# Side-chain swaps in a minibinder against an L,D-transpeptidase domain protein

The target is a protein from Nocardiaceae that contains an L,D-transpeptidase catalytic domain. The binder is a helical miniprotein of 84 residues.

Target sequence: MIRNNRFRSWPARFGALLGIASAGVLLAAPAPAEPLFPGGPDIPGVPAIIPTSAPCAPEARACMRLSTNEAWLIDNGRVVFGPTPISHGMPGYETPPGVFDVDFKRPFHWSTMHHAPMRWAVFFNNDIAFHVGPVEHTSHGCVRMTEEGAHRFFEYLNVGDRVDVVR

Starting binder sequence: QSPLDIFAEEFREILEEGSENAHEELLELVQDFKEEYPDNPMAMEFLDAAQMALETAPDELYEVFEQVQEMKDFFLERYEELNQ

Predicted starting complex, target first:
């Protein structure tokens, strides 16, 4: 191996400092106040529970609907981001519906199975993650998102947060 | 010692130096290695992935280094298999 004998010199540093502030835009319509019990009136002096406009439980932090290719971020039943477009597993490689938790996050993840990068990866079901990818094409199970959507999901979700995947 | 091993070691040295210019220095390291090994397809594929990681996560360089180590092990194993 001759490569270890290579001398290298580094050029002088370049002073480029880039501060990037991401501003999320909440496009969800205001949710109405939720009554204390189904069908009941709002009671003064009790905090209103705002029903979610996303098709998931209020306890979910991420919500996705497979039939419409849409996803949302939720905070105590309120939509804080979405709907955002997604794609998911093709027939034979379906993204499983169910209730999951965020396992781990990587801003950059190299998929050894697919020999490809997964940017802004949020894993919630074994090797299935939300990540940047073309939303126009189905996957082998992972949830492909736009750059904005994946980055917003990555910033918002923490390990242990509930992820609901609905048909 | 492979070019990928040398790259990973120099990546680590830049991080341990603690320079506030570490991100720029790491991007320069990628370009220097691409120029040094332009006809090595394994090294070029690895370096492209490392560059994408650095560009995606400029504020998480230790996490990027963990990915660089994982990618290095993958490409070296694949290269050894192809040369069997």

The site spans target residues Lys105 to Trp120. Its strands present the aromatic rings of Phe108, Trp110 and His115, along with Pro117 and the basic Arg106 and Arg119, while loops contribute Pro107, Thr112 and Trp120. The starting binder meets this surface with helix 3, helix 4 and the loop between them.

All structures and changes in binding described here are computational predictions, not experimental observations. Each design is made from, and compared with, the best one so far, called the incumbent. Swaps always refer to binder residues.

## 1. A53R

The A53R design ranks lower than the starting binder. Ala53, in binder helix 3, rests its methyl group against target Phe108, and with arginine there the binder has no reliable pose. A long, charged side chain probably does not fit where the helix lies so close to the ring.

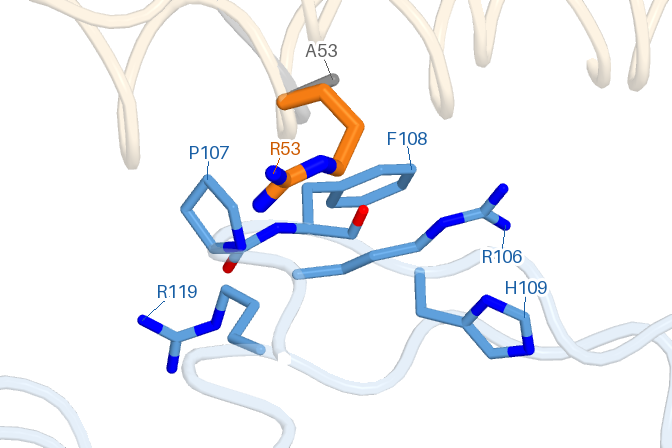
A53R, superposed on the earlier pose, is shown near target Arg106, Phe108 and Arg119, with the old side chain gray, the new one orange and target residues blue. Only one of the repeated predictions is pictured each time, with dashes for its possible hydrogen bonds; the description keeps to bonds found in a majority of the models.

## 2. Q67S

Q67S is disfavored by the calculation. Gln67, in binder helix 4, lies against target Arg106 and Phe108 and hydrogen-bonds to the backbone of Trp110. The serine variant cannot be placed with confidence. Serine is still polar, but it is probably too short to provide the same combination of packing and hydrogen bonding.

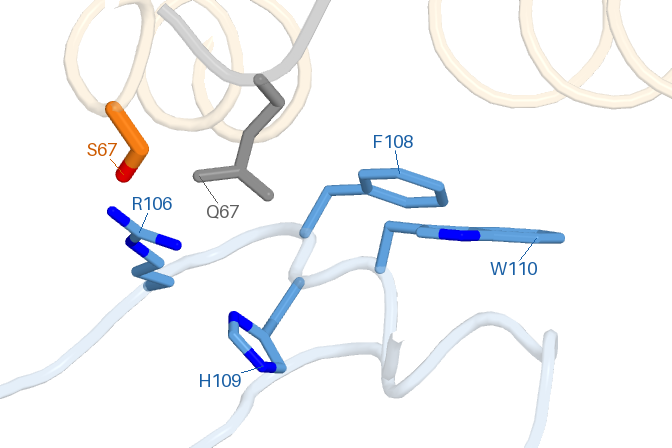
Q67S is overlaid on the earlier pose beside target Arg106, Phe108 and Trp110.

## 3. M71W

With M71W, predicted affinity is lower. Met71, in binder helix 4, touches both Phe108 and Trp110 of the target, whereas the tryptophan variant yields no dependable binding arrangement. A flexible methionine can mold itself to two rings, and a large, rigid indole may be unable to do so.

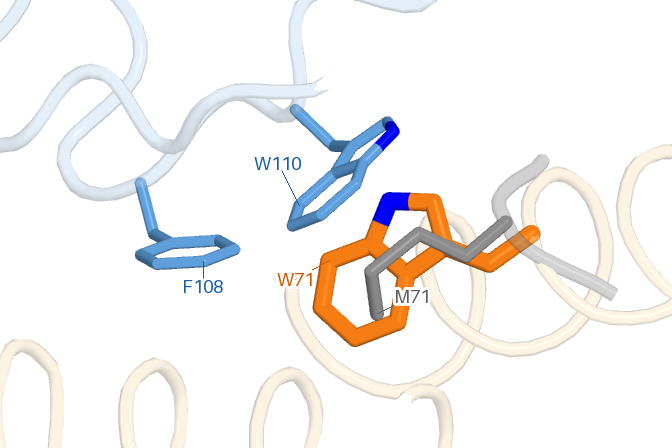
M71W is shown with target Phe108 and Trp110.

## 4. E36D

E36D ranks about level with the incumbent. Position 36 lies in binder helix 2, and neither glutamate nor the shorter aspartate makes a lasting contact with the target. The modelled pose shifts without an accompanying benefit, so the starting binder remains the incumbent.

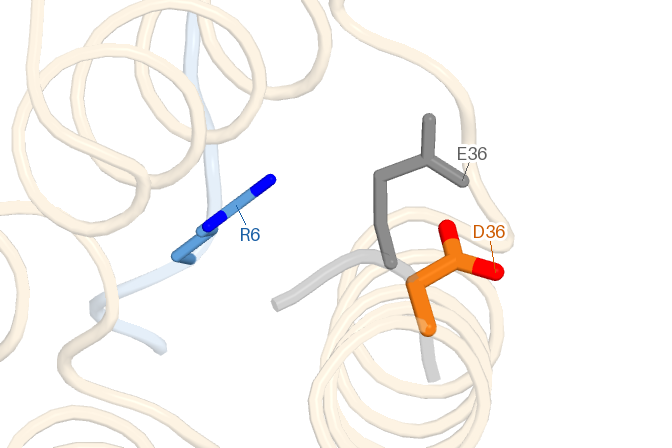
E36D is shown with target Arg6.

## 5. E70K

The E70K design ranks higher and becomes the incumbent. Glu70, in binder helix 4, has no persistent target contact. The lysine sits near target Arg106, a pairing of like charges that would ordinarily be unfavorable, so the contacts do not explain the gain. The pose also shifts, and the benefit may lie in how the binder settles as a whole.

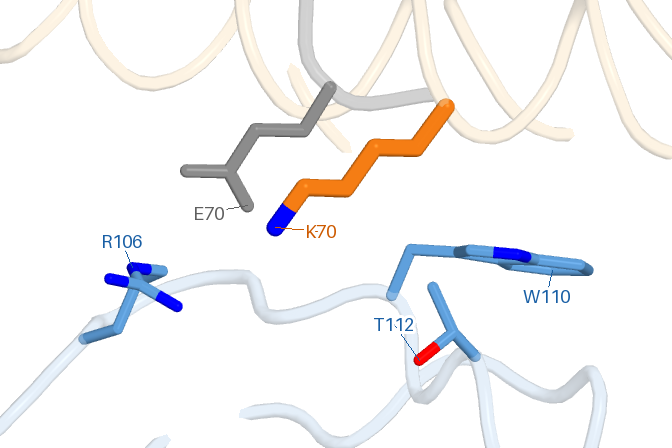
E70K is shown with target Arg106, Trp110 and Thr112.

## 6. E63A

Predicted affinity is far lower with E63A. Glu63, in binder helix 4, forms a salt bridge with target Arg106 in the starting complex, but only grazes Arg106 and Pro107 in the incumbent. Even so, the alanine variant has no well-defined pose. One possibility is that a negative charge beside this basic part of the target matters even without close contact.

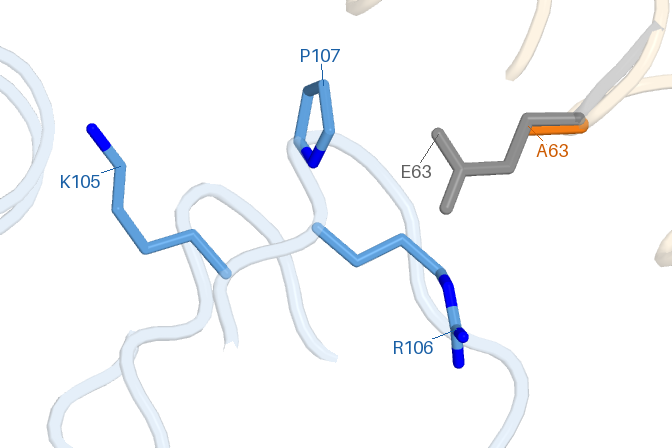
E63A is superposed on the earlier pose near target Lys105, Arg106 and Pro107.

## 7. T56M+F74I

The calculation strongly disfavors T56M+F74I. Thr56, in binder helix 3, nestles among target Pro107, Phe108, Arg119 and Trp120, while Phe74, in helix 4, lies against Trp110 and His115. No trustworthy pose emerges for the double swap. Methionine may crowd the first site, or isoleucine may suit the second poorly, but the two effects cannot be separated.

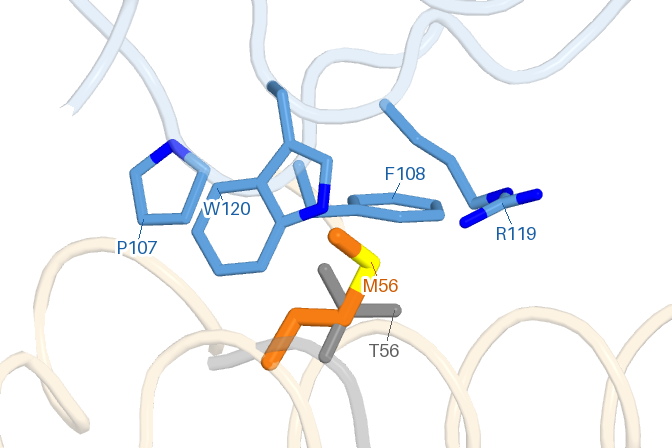
T56M is shown among target Pro107, Phe108, Arg119 and Trp120.

## 8. Q67N

Q67N ranks lower than the incumbent. Asparagine preserves the hydrogen bond that binder Gln67 makes to the backbone of target Trp110, and it still touches Phe108, but it trades packing against Arg106 for packing against Trp110. Binder Lys70 meanwhile leaves the vicinity of Arg106 and meets Thr112.

Taken with the serine result, this suggests that the length of glutamine matters. Keeping the hydrogen bond is not sufficient.

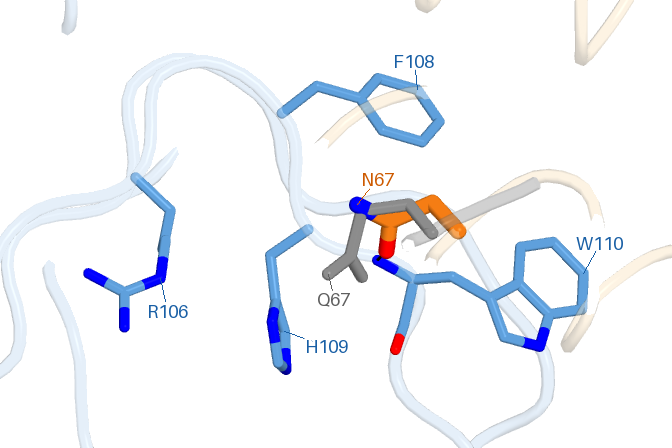
Q67N is shown with target Arg106, Phe108 and Trp110.

## 9. E63L

E63L ranks far lower. The light contact of binder Glu63 with target Arg106 and Pro107 gives way to an uncertain pose. Leucine restores much of the bulk that alanine lacks, so side-chain volume alone seems unlikely to be what this position supplies.

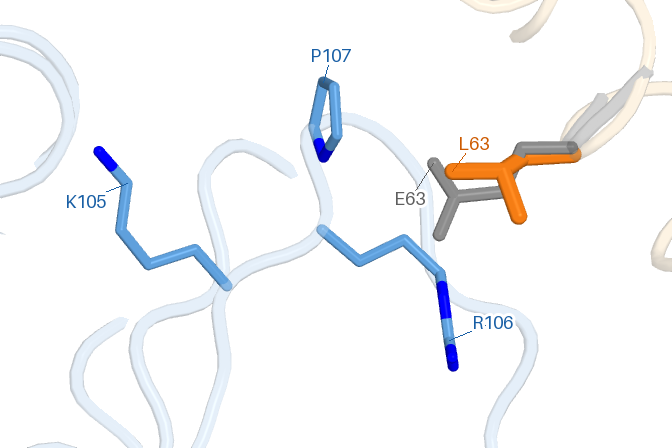
E63L is overlaid on the earlier pose beside target Lys105, Arg106 and Pro107.

## 10. E63Q

For E63Q, predicted affinity is much lower. Glutamine nearly matches the shape of binder Glu63 and can form hydrogen bonds, yet the binder again cannot be reliably positioned. The three replacements tried here all remove the negative charge, which points to electrostatic attraction toward target Arg106, and perhaps the adjacent Lys105.

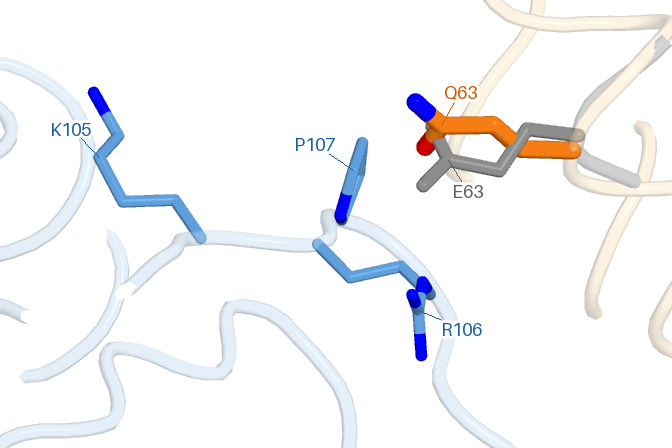
E63Q is superposed on the earlier pose near target Lys105, Arg106 and Pro107.

## 11. M52Q+M71L

M52Q+M71L is heavily disfavored by the calculation. Binder Met52, in helix 3, spans target Phe108, Pro117 and Arg119, and binder Met71 contacts Phe108 and Trp110. With both replaced, the pose is unresolved. Glutamine brings a polar amide to a largely nonpolar patch, and leucine is shorter and branched, so either swap or both could be responsible.

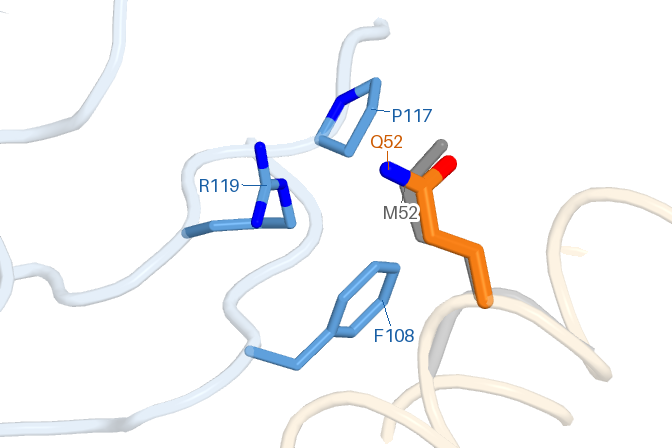
M52Q is overlaid on the earlier pose with target Phe108, Pro117 and Arg119.

## 12. A53M

The A53M design ranks far below the incumbent. In place of the compact contact between binder Ala53 and target Phe108, there is no credible pose. Methionine is uncharged and generally suits aromatic neighbors, so its result and that of arginine together suggest a lack of room at this position.

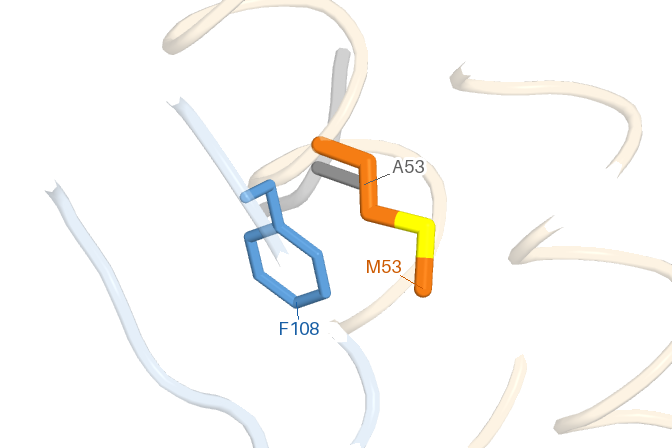
A53M is shown with target Phe108.

## 13. M52A

M52A gives a far lower predicted affinity. Alanine removes most of the binder side chain that covers target Phe108, Pro117 and Arg119, and the complex is no longer modelled with confidence. This single swap suggests that the long nonpolar reach of Met52 is important, although it does not settle the role of M52Q in design 11.

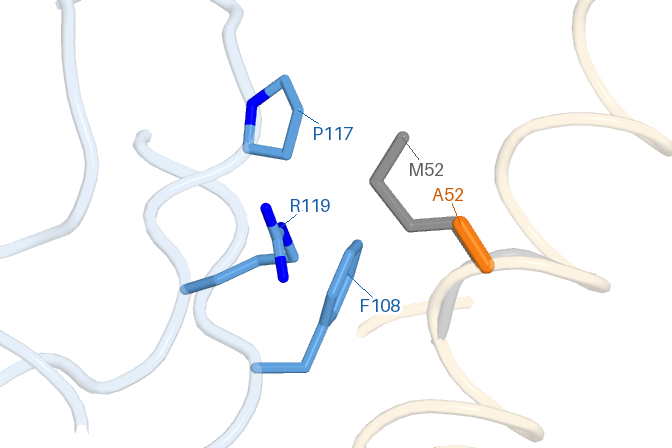
M52A is superposed on the earlier pose beside target Phe108, Pro117 and Arg119.

## 14. A49L

The calculation strongly favors A49L, which joins E70K in the new incumbent. Ala49, in binder helix 3, only brushes target Phe108, whereas leucine reaches Trp110 and Pro117. The larger side chain probably fills vacant space and buries nonpolar surface on both rings.

Ala53 is just one helical turn away, yet both enlargements there rank lower. The difference appears to be that Ala53 is already seated against the target, while Ala49 leaves a gap.

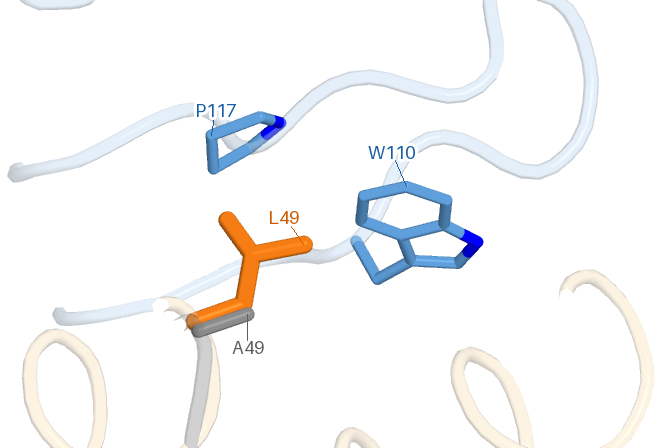
A49L is shown with target Trp110 and Pro117.

## 15. E60S+F74D

E60S+F74D ranks higher, and both swaps are carried forward. In the binder's connecting loop, Glu60 touches target Pro107, while serine makes no stable contact. In helix 4, Phe74 packs against target Trp110 and His115, whereas aspartate hydrogen-bonds to both and touches Thr112. These rings carry nitrogen-bound hydrogens, so they can partner a carboxylate as well as a nonpolar group.

Nearby binder residues also adjust. Lys70 gains a hydrogen bond to the backbone of Trp110, Phe75 now packs against Trp110 and Arg78 against His115, and Met71 loses contact with Phe108. The polar network is a plausible source of the gain, but neither swap is tested alone, so neither can be given the credit.

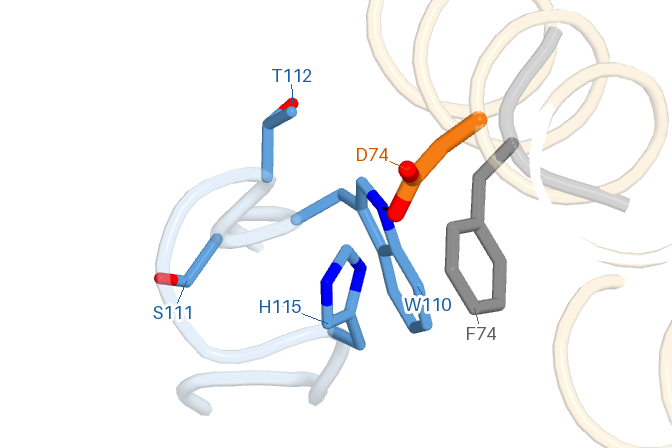
F74D is shown with target Trp110, Ser111, Thr112 and His115.

## 16. E63D

Predicted affinity is essentially unchanged by E63D, and the incumbent stays. Binder Glu63 now packs against target Arg106 and forms a salt bridge with it, while the shorter aspartate holds no consistent contact.

Tolerance of aspartate, but not of alanine, leucine or glutamine, suggests that the negative charge matters more than the direct bridge. The comparison is imperfect because the neutral swaps are made in an earlier incumbent.

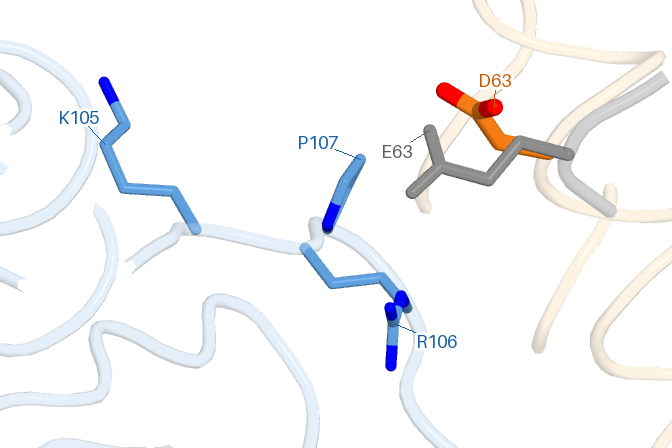
E63D is shown with target Lys105, Arg106 and Pro107.

## The best design and what the target favors

The best design is number 15, which carries A49L+E60S+E70K+F74D. It ranks far higher than the starting binder, and its interface is predicted with confidence.

Final binder sequence: QSPLDIFAEEFREILEEGSENAHEELLELVQDFKEEYPDNPMAMEFLDLAQMALETAPDSLYEVFEQVQKMKDDFLERYEELNQ

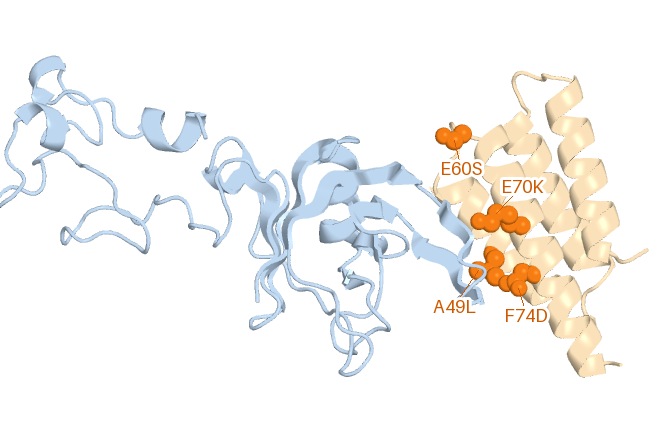
The final complex has the target in pale blue, the binder in pale orange and the side chains that differ from the start as orange spheres.

On binder helix 3, the predictions favor nonpolar side chains sized to the available space: leucine at 49 against target Trp110 and Pro117, methionine at 52 across Phe108, Pro117 and Arg119, and a small alanine at 53 against Phe108. Binder Thr56 touches Pro107 and Trp120 and hydrogen-bonds to Arg119, though it is never varied alone.

On helix 4, they favor an acidic residue at 63 near target Arg106, a full-length glutamine at 67 bonding to the Trp110 backbone, and methionine over tryptophan at 71. Lysine is preferred to glutamate at 70, for reasons that remain unclear. Binder Asp74, supported only in combination with Ser60, offers hydrogen bonds to Trp110 and His115, with Phe75 and Arg78 completing the contacts to those rings.

The changes to avoid, according to these predictions, are enlarging Ala53, neutralizing position 63, shortening Gln67, trimming Met52 to alanine and placing a bulky ring at 71. The paired swaps T56M+F74I and M52Q+M71L are also disfavored. The clearest predicted gain comes from extending a nonpolar side chain into an apparent gap beside the target's rings.